The target was the cell division protein ZapC from Idiomarina loihiensis: MESESHWLWLFNTESGKLSVKLSDTDVFDTPYKPSQLVNIHFNEQMMDIEDATTFQIVSETLEAYPADKMPCAPQNAALNATAWCRFGRPQMPQSWHFQKSDISEWPLERRLCELNSGFDQGLFLILDTDDEFATCLLLSEGMQLSAIKSLRQYHVIKVTLNRLLPATVDLALSAQSNWGQQLA

The starting antibody Fv, numbered sequentially along each chain, was: VH: QVQLVQSGAEVKKPGASVKLSCKASGYTFTEYYINWVRQAPGKGLEWIARIYPGSGSTYYNEKFKGRATLTADKSTSTAYMQLSSLRSEDTAVYFCARDTPGYWLKGYFDYWGQGTTVTVSS VL: DIVMTQSPSSLSASVGDRVTITCKASQGISSYVAWYQQKPGKAPKALIYSASTLQSGVPDRFTGSGSGTDFTLTISSLQPEDFADYFCQQHNSYPLTFGGGTKVEIK

In silico complex, binder last:
């Protein structure tokens, strides 16, 4: 069954809601407001092959983690990530919310990170990186950024690379792998 | 109509440098990575480096770091690779290739230039 | 560096045959494999990316499969125009690396 190849982007100009029509009876709503989006001048639009492939590989990446280590359903994260990759407005960096790390570059294969606000530490999916910045989607249910500000699940923030921390779930898997090599 | 048109064949002596060009058309030059890949006669493909023309950001295969230099000219939509301190084992066809957009799909080359043959001989 | 071990290095087959080419990665690379076709004197042509996604304009007799370390390109019914070299490539991490290639000769 290739349901991703038949999915439709929906945009309701009156409500400002970006959604994915998964079937005749099943619609997934993204949490993004029109002010966060670009290229939304449509009512319905076929999800193209690159969108479908992005959804699939993000889903597979997250499904490789133990379910009890993920704060979200992989499909929901992948739908929101795909929506942002296609329609997300370029972000201004907001690094001041987060404590610095020693990171100056980030390897392509590391798809998860954590950010620490001093109030909370959240798990994020990386949507994009370059030599200077990372665009990160919150996977945790919420994250306090300051005394009065929080970031909601699936919302996106852009930071300099020196705010990124290795994800705890990746460090645990790496340590487990090294242990296995030593014992074999 | 994405097209990458590369400069003509080069014959060089050991120790020289070569600068290859790759002119892009049919898409927004600054929105896609350009990668350089070479193929020695009868051999497989070897990735050299990539550049993001929008920012000038580069990343090099460690084997070529210090010898390869990538640049891009936004006004002419042209990417360049200079390879210095040439040796006979640098004899190869050099390709530029466009990287697909999007972080989760990048590193895949959807369009390739025709290749430039570089021959290094004494 | 991730080593991509491709096999066989060459094969001969008849038109209409099913052809299978494999690549094995030296470590897990999820589904980050691309496949290319290269004819003599020409640049590589993209066939498949992300292990199984067919590039636009590529015939559906080409299929890719696999995840983790083991990947397969299959041509379901070989055609005369499919005579070429085939390469796998991982796009999981830098440096990007290629398999050694498979030469497909048509009998």
């Amino acid at each position: 069954m290739e349901s991703e190849s038949h999915w439709l982007w929906l945009f309701n100009t009156e409500s400002g809601k970006l959604s994915v029509k998964l079937s005749d009876t099943d619609v997934f709503d993204t949490p993004y407001k029109p002010s966060q989006l670009v290229n939304i001048h449509f009512n319905e639009q076929m999800m193209d092959i690159e969108d479908a492939t992005t959804f699939q590989i993000v889903s597979e990446t997250l499904e490789a983690y133990p379910a009890d280590k993920m704060p979200c359903a992989p499909q929901n994260a992948a739908l929101n990530a795909t929506a942002w990759c296609r329609f997300g407005r370029p972000q201004m960096p907001q690094s001041w919310h987060f404590q610095k790390s020693d990171i100056s570059e980030w390897p392509l294969e590391r798809r998860l990170c954590e950010l620490n606000s001093g109030f909370d530490q959240g798990l994020f999916l990386i949507l994009d990186t370059d030599d200077e910045f990372a665009t990160c989607l919150l996977l945790s249910e919420g994250m306090q950024l300051s005394a009065i500000k929080s970031l909601r699940q699936y919302h996106v923030i852009k930071v300099t690379l020196n705010r990124l921390l290795p994800a705890t779930v990746d460090l645990a898997l790496s340590a487990q792998s090294n242990w296995g090599q030593q014992l074999a | 109509q994405v097209q990458l048109v590369q400069s003509g064949a080069e014959v060089k002596k050991p120790g020289a440098s070569v600068k290859l060009s790759c002119k892009a058309s049919g898409y927004t030059f600054t929105e896609y990575y350009i990668n350089w890949v070479r193929q020695a006669p009868g051999k497989g493909l070897e990735w050299i480096a990539r550049i993001y023309p929008g920012s000038g950001s580069t990343y090099y295969n460690e084997k070529f770091k210090g010898r390869a230099t990538l640049t891009a000219d936004k006004s002419t939509s042209t990417a360049y690779m200079q390879l210095s301190s040439l040796r006979s084992e640098d004899t190869a066809v050099y390709f530029c290739a466009r990287d697909t957009p999007g972080y989760w799909l990048k590193g895949y080359f959807d369009y390739w230039g025709q290749g430039t043959t570089v021959t290094v001989s004494s | 560096d991730i080593v991509m071990t491709q096999s066989p290095s060459s094969l001969s087959a008849s038109v209409g045959d099913r052809v299978t080419i494999t690549c094995k990665a030296s470590q897990g690379i999820s589904s980050y494999v691309a496949w290319y076709q290269q004819k003599p004197g020409k640049a590589p042509k993209a066939l498949i990316y992300s292990a199984s996604t067919l590039q636009s304009g590529v015939p559906d007799r080409f299929t890719g499969s696999g995840s983790g370390t083991d990947f397969t390109l299959t041509i379901s019914s070989l055609q005369p125009e499919d005579f070429a070299d085939y390469f796998c490539q991982q796009h999981n991490s830098y440096p990007l690396t290629f398999g050694g290639g498979t030469k497909v000769e048509i009998k």

All structures and effects on binding described here were predicted by computation, and none was measured.

The first variant combined H:G102A in CDR-H3 with L:H91Y and L:S93R in CDR-L3 (H: and L: mark the heavy and light chains; target residues have no prefix). H:G102 had no stable contact, L:H91 grazed L108 and R111, and L:S93 lay against E109. The mutations were predicted to diminish binding greatly. No reliable pose emerged, so the loss could not be traced to any one of them.

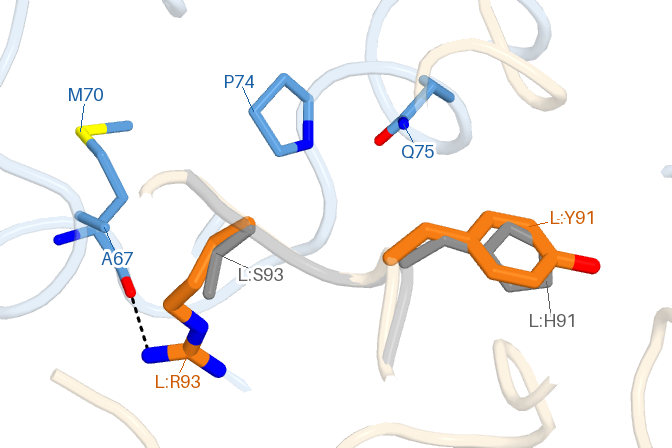
L:S93R and L:H91Y, with the old binder overlaid on the new pose, old side chains in gray, new ones in orange, and target residues A67, M70, P74 and Q75 in blue. Throughout, dashed lines are the polar contacts of just the one model drawn; the text goes by what most predictions agree on, which may be fewer bonds.

Again from the starting design, H:G102A was paired with H:T100S, at CDR-H3 positions that made no lasting contact with ZapC. The modelled interaction was essentially unchanged. Neither new residue engaged the target, and although nearby contacts shifted, these small substitutions appeared to be tolerated.

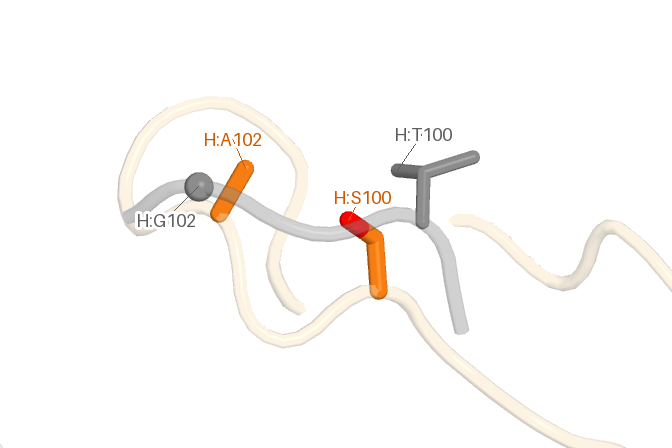
H:G102A and H:T100S, with no target residue near enough to be drawn.

Next, H:G102A was joined by L:S31N in CDR-L1 and L:T53I in CDR-L2. L:S31 had hydrogen-bonded to E60, while L:T53 rested on the helical residues I49 and T53 and hydrogen-bonded to the latter. This variant was a far poorer predicted binder than the parent. L:N31 kept the bond to E60, but L:I53, lacking a hydroxyl, lost the threonine's contacts and met Q56 instead. H:W104 also lost its bond to the I126 backbone. The isoleucine was a plausible cause, though it was not tested alone.

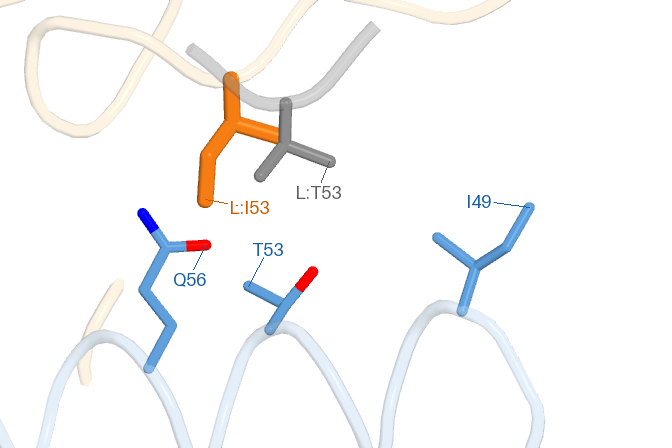
L:T53I with target residues I49, T53 and Q56.

Another variant coupled H:G102A with H:P101R, replacing a CDR-H3 proline that only brushed E50. Predicted binding was probably diminished. The arginine found no stable partner, and the packing of H:L105 against E50 and of L:Y49 against T53 disappeared. The rigid proline may have helped to shape the loop.

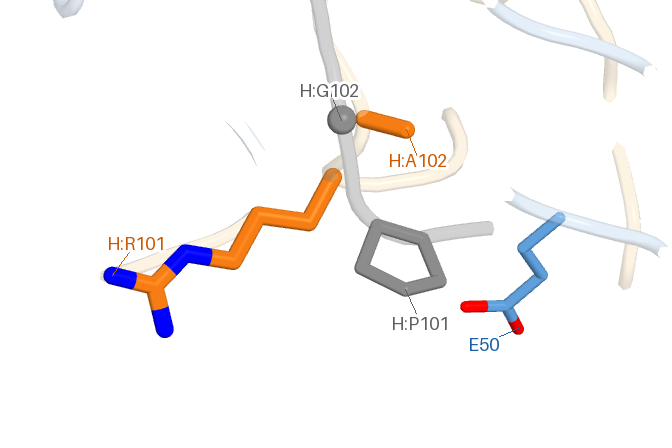
H:P101R and H:G102A with target residue E50.

H:K106R in CDR-H3 was introduced with L:K24Q in CDR-L1. The heavy-chain lysine had leaned on L108, whereas the light-chain lysine had no steady partner. The modelled interaction got stronger, and this variant became the parent. H:R106 retained the L108 contact and added a salt bridge to D128 and a hydrogen bond to the T129 backbone. Lysine had reached these partners in some earlier variants, but the broad guanidinium group may have held both more readily. Since L:Q24 did not engage the target, the arginine was the likelier contributor, although the mutations were not separated.

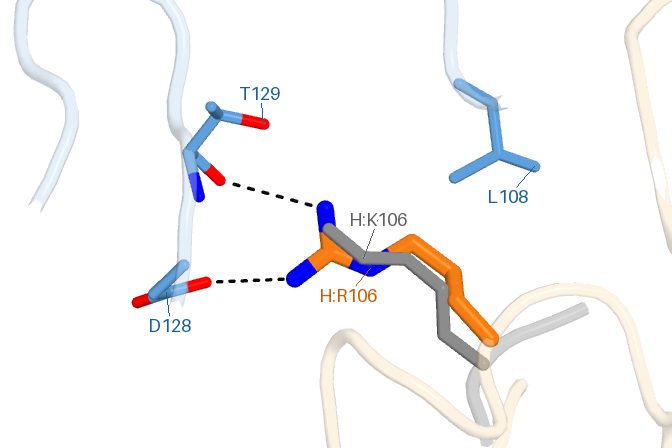
H:K106R with target residues L108, D128 and T129.

In CDR-L3, L:S93K and L:Y94F altered residues that lay against E109 and L108, respectively. In the predictions, the pair scored far below the parent. L:K93 formed a salt bridge with E109 and L:F94 still touched L108, but H:R106 lost its bond to T129 and L:Y32 its packing against R111. Those losses may have outweighed the new charge pair, though they hardly explained so large a drop.

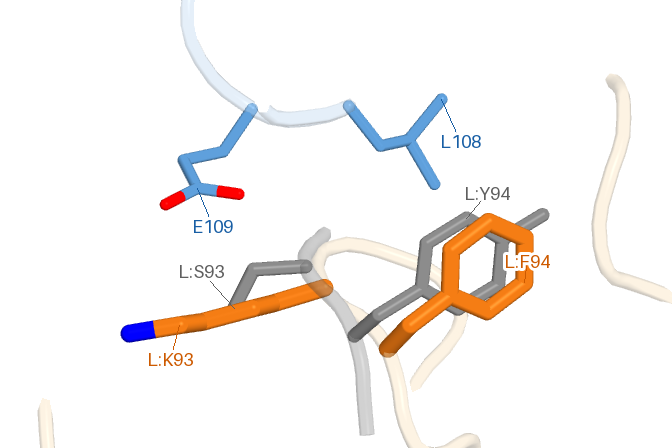
L:S93K and L:Y94F with target residues L108 and E109.

H:R106Y was then combined with H:G102A and the reversion L:Q24K. Of the residues replaced, only H:R106 had engaged the target, through L108, D128 and T129. The modelled interaction became much weaker. The antibody could not be placed with confidence, leaving its new contacts unknown. Tyrosine cannot supply a positive charge for D128, which offered a possible explanation.

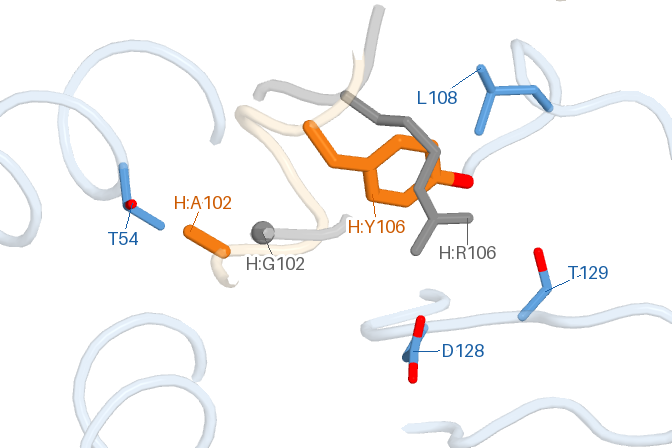
H:R106Y and H:G102A with target residues T54, L108, D128 and T129.

The single mutation H:G102R put a long, charged side chain where the CDR-H3 glycine had made no stable contact. It was predicted to boost binding and was carried forward. H:R102 formed a salt bridge with D51, lay along E50, and hydrogen-bonded to the E50 backbone and to T54. Arginine apparently had the reach and charge to use an acidic helical patch that neither glycine nor alanine had engaged.

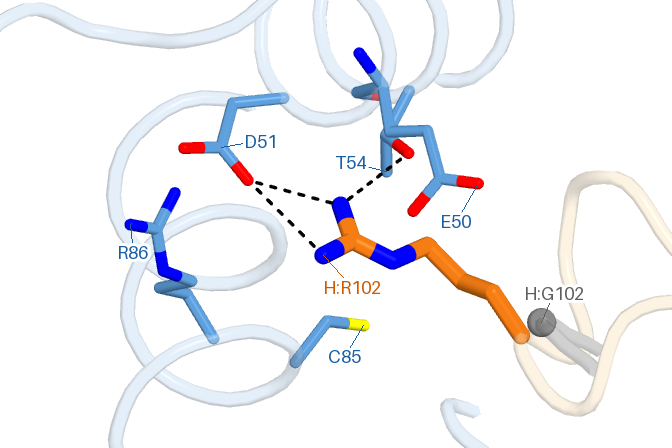
H:G102R with target residues E50, D51, T54, C85 and R86.

On this parent, H:Y52F and H:S55R in CDR-H2 were combined with L:L96Y in CDR-L3. None of the original residues had touched ZapC consistently. Predicted binding stayed about level, and the parent was retained. H:R55 formed a salt bridge with D130 and L:Y96 reached L108, while H:F52 remained unengaged. These gains may have been offset elsewhere, as H:R102 lost its bond to T54 and L:T53 its contact with I49.

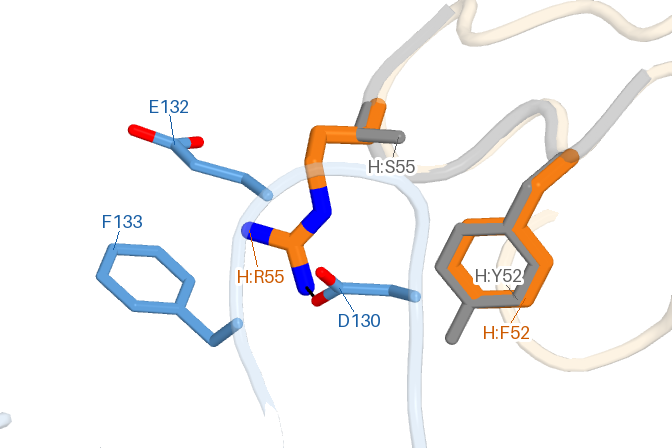
H:S55R and H:Y52F with target residues D130, E132 and F133.

The same CDR-H2 mutations, H:Y52F and H:S55R, were also made with L:L96 left in place. This variant was a poorer predicted binder than the parent. H:F52 touched D130, and H:R55 formed salt bridges with D130 and E132 and lay against F133, yet H:R102 lost its packing against E50, its salt bridge to D51 and its bond to T54. Closer engagement of the acidic loop seemed to come at the expense of the helix. Comparison with the preceding variant indicated that L:L96Y helped in this background.

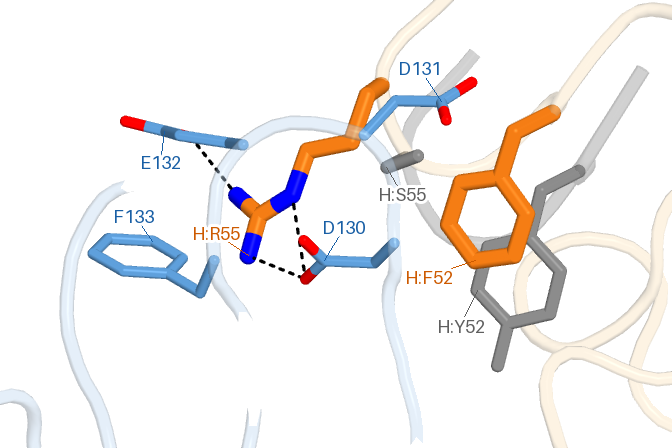
H:S55R and H:Y52F with target residues D130, D131, E132 and F133.

A related variant brought H:S55R and L:L96Y together with H:S57Y in CDR-H2. Among the old residues, only H:S57 had a stable partner, touching and hydrogen-bonding to D131. The combination scored above the parent in predicted binding and replaced it. H:Y57 spread across D130, D131 and E132 and hydrogen-bonded to E132, which also formed a salt bridge with H:R55. L:Y96 again met L108, and H:R102 kept its salt bridge to D51 despite losing T54. The ring and hydroxyl of H:Y57 plausibly suited the acidic loop, but this variant also differed from the earlier triple mutant in keeping H:Y52, so the credit could not go to one mutation.

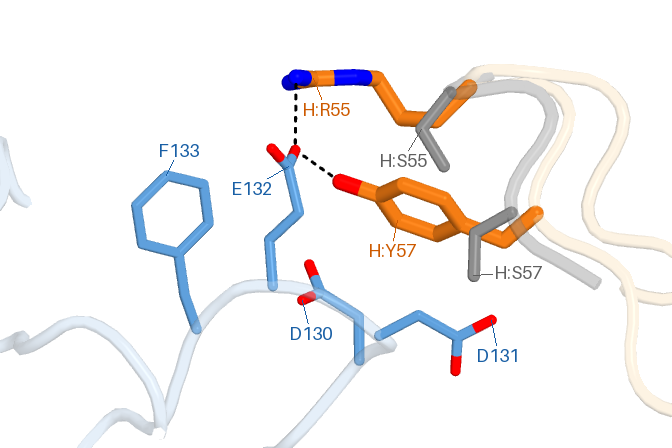
H:S57Y and H:S55R with target residues D130, D131, E132 and F133.

In CDR-L1, L:S30Y enlarged a serine that had only skimmed T61. The modelled interaction was about as strong as before, and the mutation was not kept. The tyrosine contacted E60, T61, Q182 and A184 and hydrogen-bonded to Q182, while H:Y103 lost its packing against R111. The added contacts, partly with the target's C-terminal tail, perhaps contributed too little to outweigh that loss.

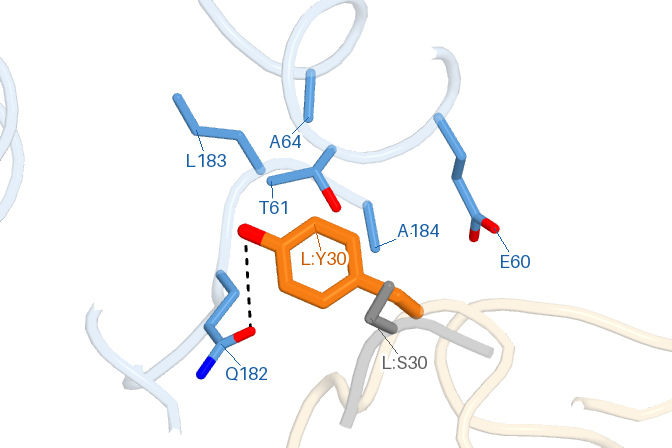
L:S30Y with target residues E60, T61, A64, Q182, L183 and A184.

H:R106N was paired with L:N92K in CDR-L3. The arginine had held D128 and the T129 backbone, while L:N92 made only glancing contact with L108, E109 and R111. Binding was predicted to diminish sharply. No trustworthy pose was obtained. A short, neutral asparagine could not replace the salt bridge, which echoed the variant containing H:R106Y, although a lysine near R111 might also have been unfavorable.

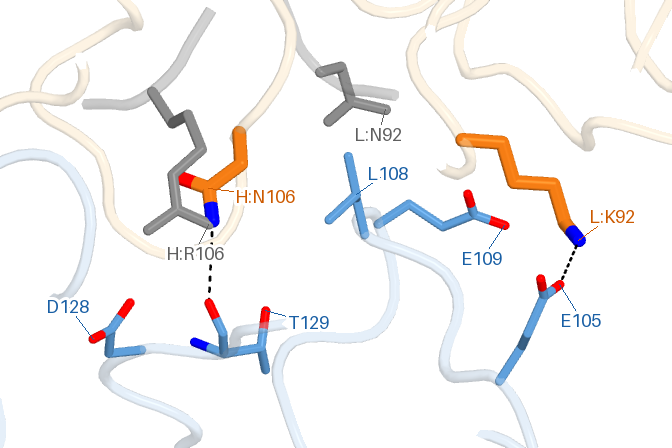
H:R106N and L:N92K with target residues E105, L108, E109, D128 and T129.

H:Y52K in CDR-H2, H:K65Q in the framework and H:Y108W in CDR-H3 all replaced residues without a persistent target contact. The variant was neither a better nor a poorer predicted binder, and the parent stood. The new side chains were equally uninvolved, which probably explained the lack of effect.

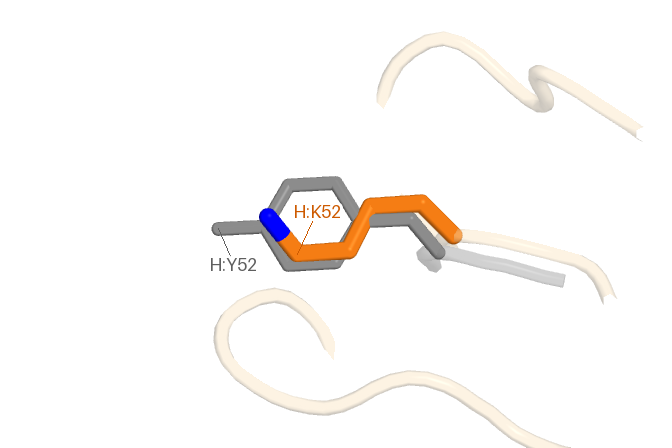
H:Y52K, with no target residue near enough to be drawn.

The best design overall carried H:S55R, H:S57Y, H:G102R, H:K106R, L:K24Q and L:L96Y. It was a far better predicted binder than the starting antibody, with a confidently modelled interface. Its sequence was: VH: QVQLVQSGAEVKKPGASVKLSCKASGYTFTEYYINWVRQAPGKGLEWIARIYPGRGYTYYNEKFKGRATLTADKSTSTAYMQLSSLRSEDTAVYFCARDTPRYWLRGYFDYWGQGTTVTVSS VL: DIVMTQSPSSLSASVGDRVTITCQASQGISSYVAWYQQKPGKAPKALIYSASTLQSGVPDRFTGSGSGTDFTLTISSLQPEDFADYFCQQHNSYPYTFGGGTKVEIK

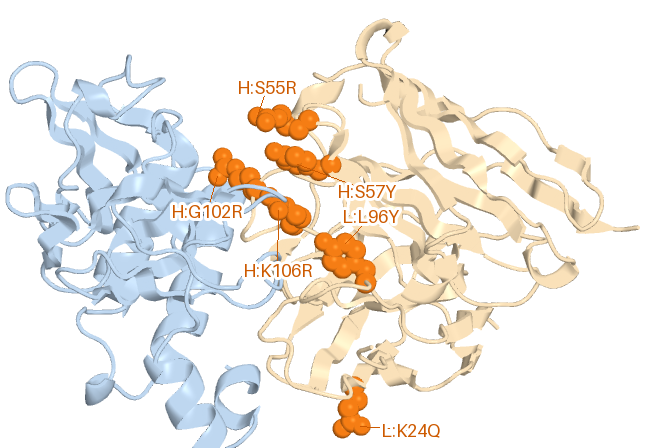
The whole final complex, with ZapC in pale blue, the antibody in pale orange, and side chains that differ from the start as orange spheres.

Taken together, the predictions favored an aromatic core flanked by arginines that reached acidic patches. In CDR-H3, H:W104 sat among I57, V58, L125 and L127, H:Y103 covered L108, R111 and the I126–D128 strand, and H:L105 lay on E50 and T53, although none of these binder residues was varied. Arginine was preferred at H:102, facing E50 and D51, and apparently at H:106, facing D128 and T129. H:R55 and H:Y57 on the D130–E132 loop were favored in combination with L:Y96 against L108, while the hydroxyl-bearing L:S31, L:Y32 and L:T53 supplied hydrogen bonds to E60, R111 and T53.

The predictions disfavored variants that removed the charge at H:106 or the hydroxyl at L:53, that put basic residues at L:92 or L:93, and probably the one that replaced H:P101, though each of these changes came with others. Added contacts or salt bridges were not sufficient in themselves, and tended to improve modelled binding only when the existing CDR-H3 interactions largely survived.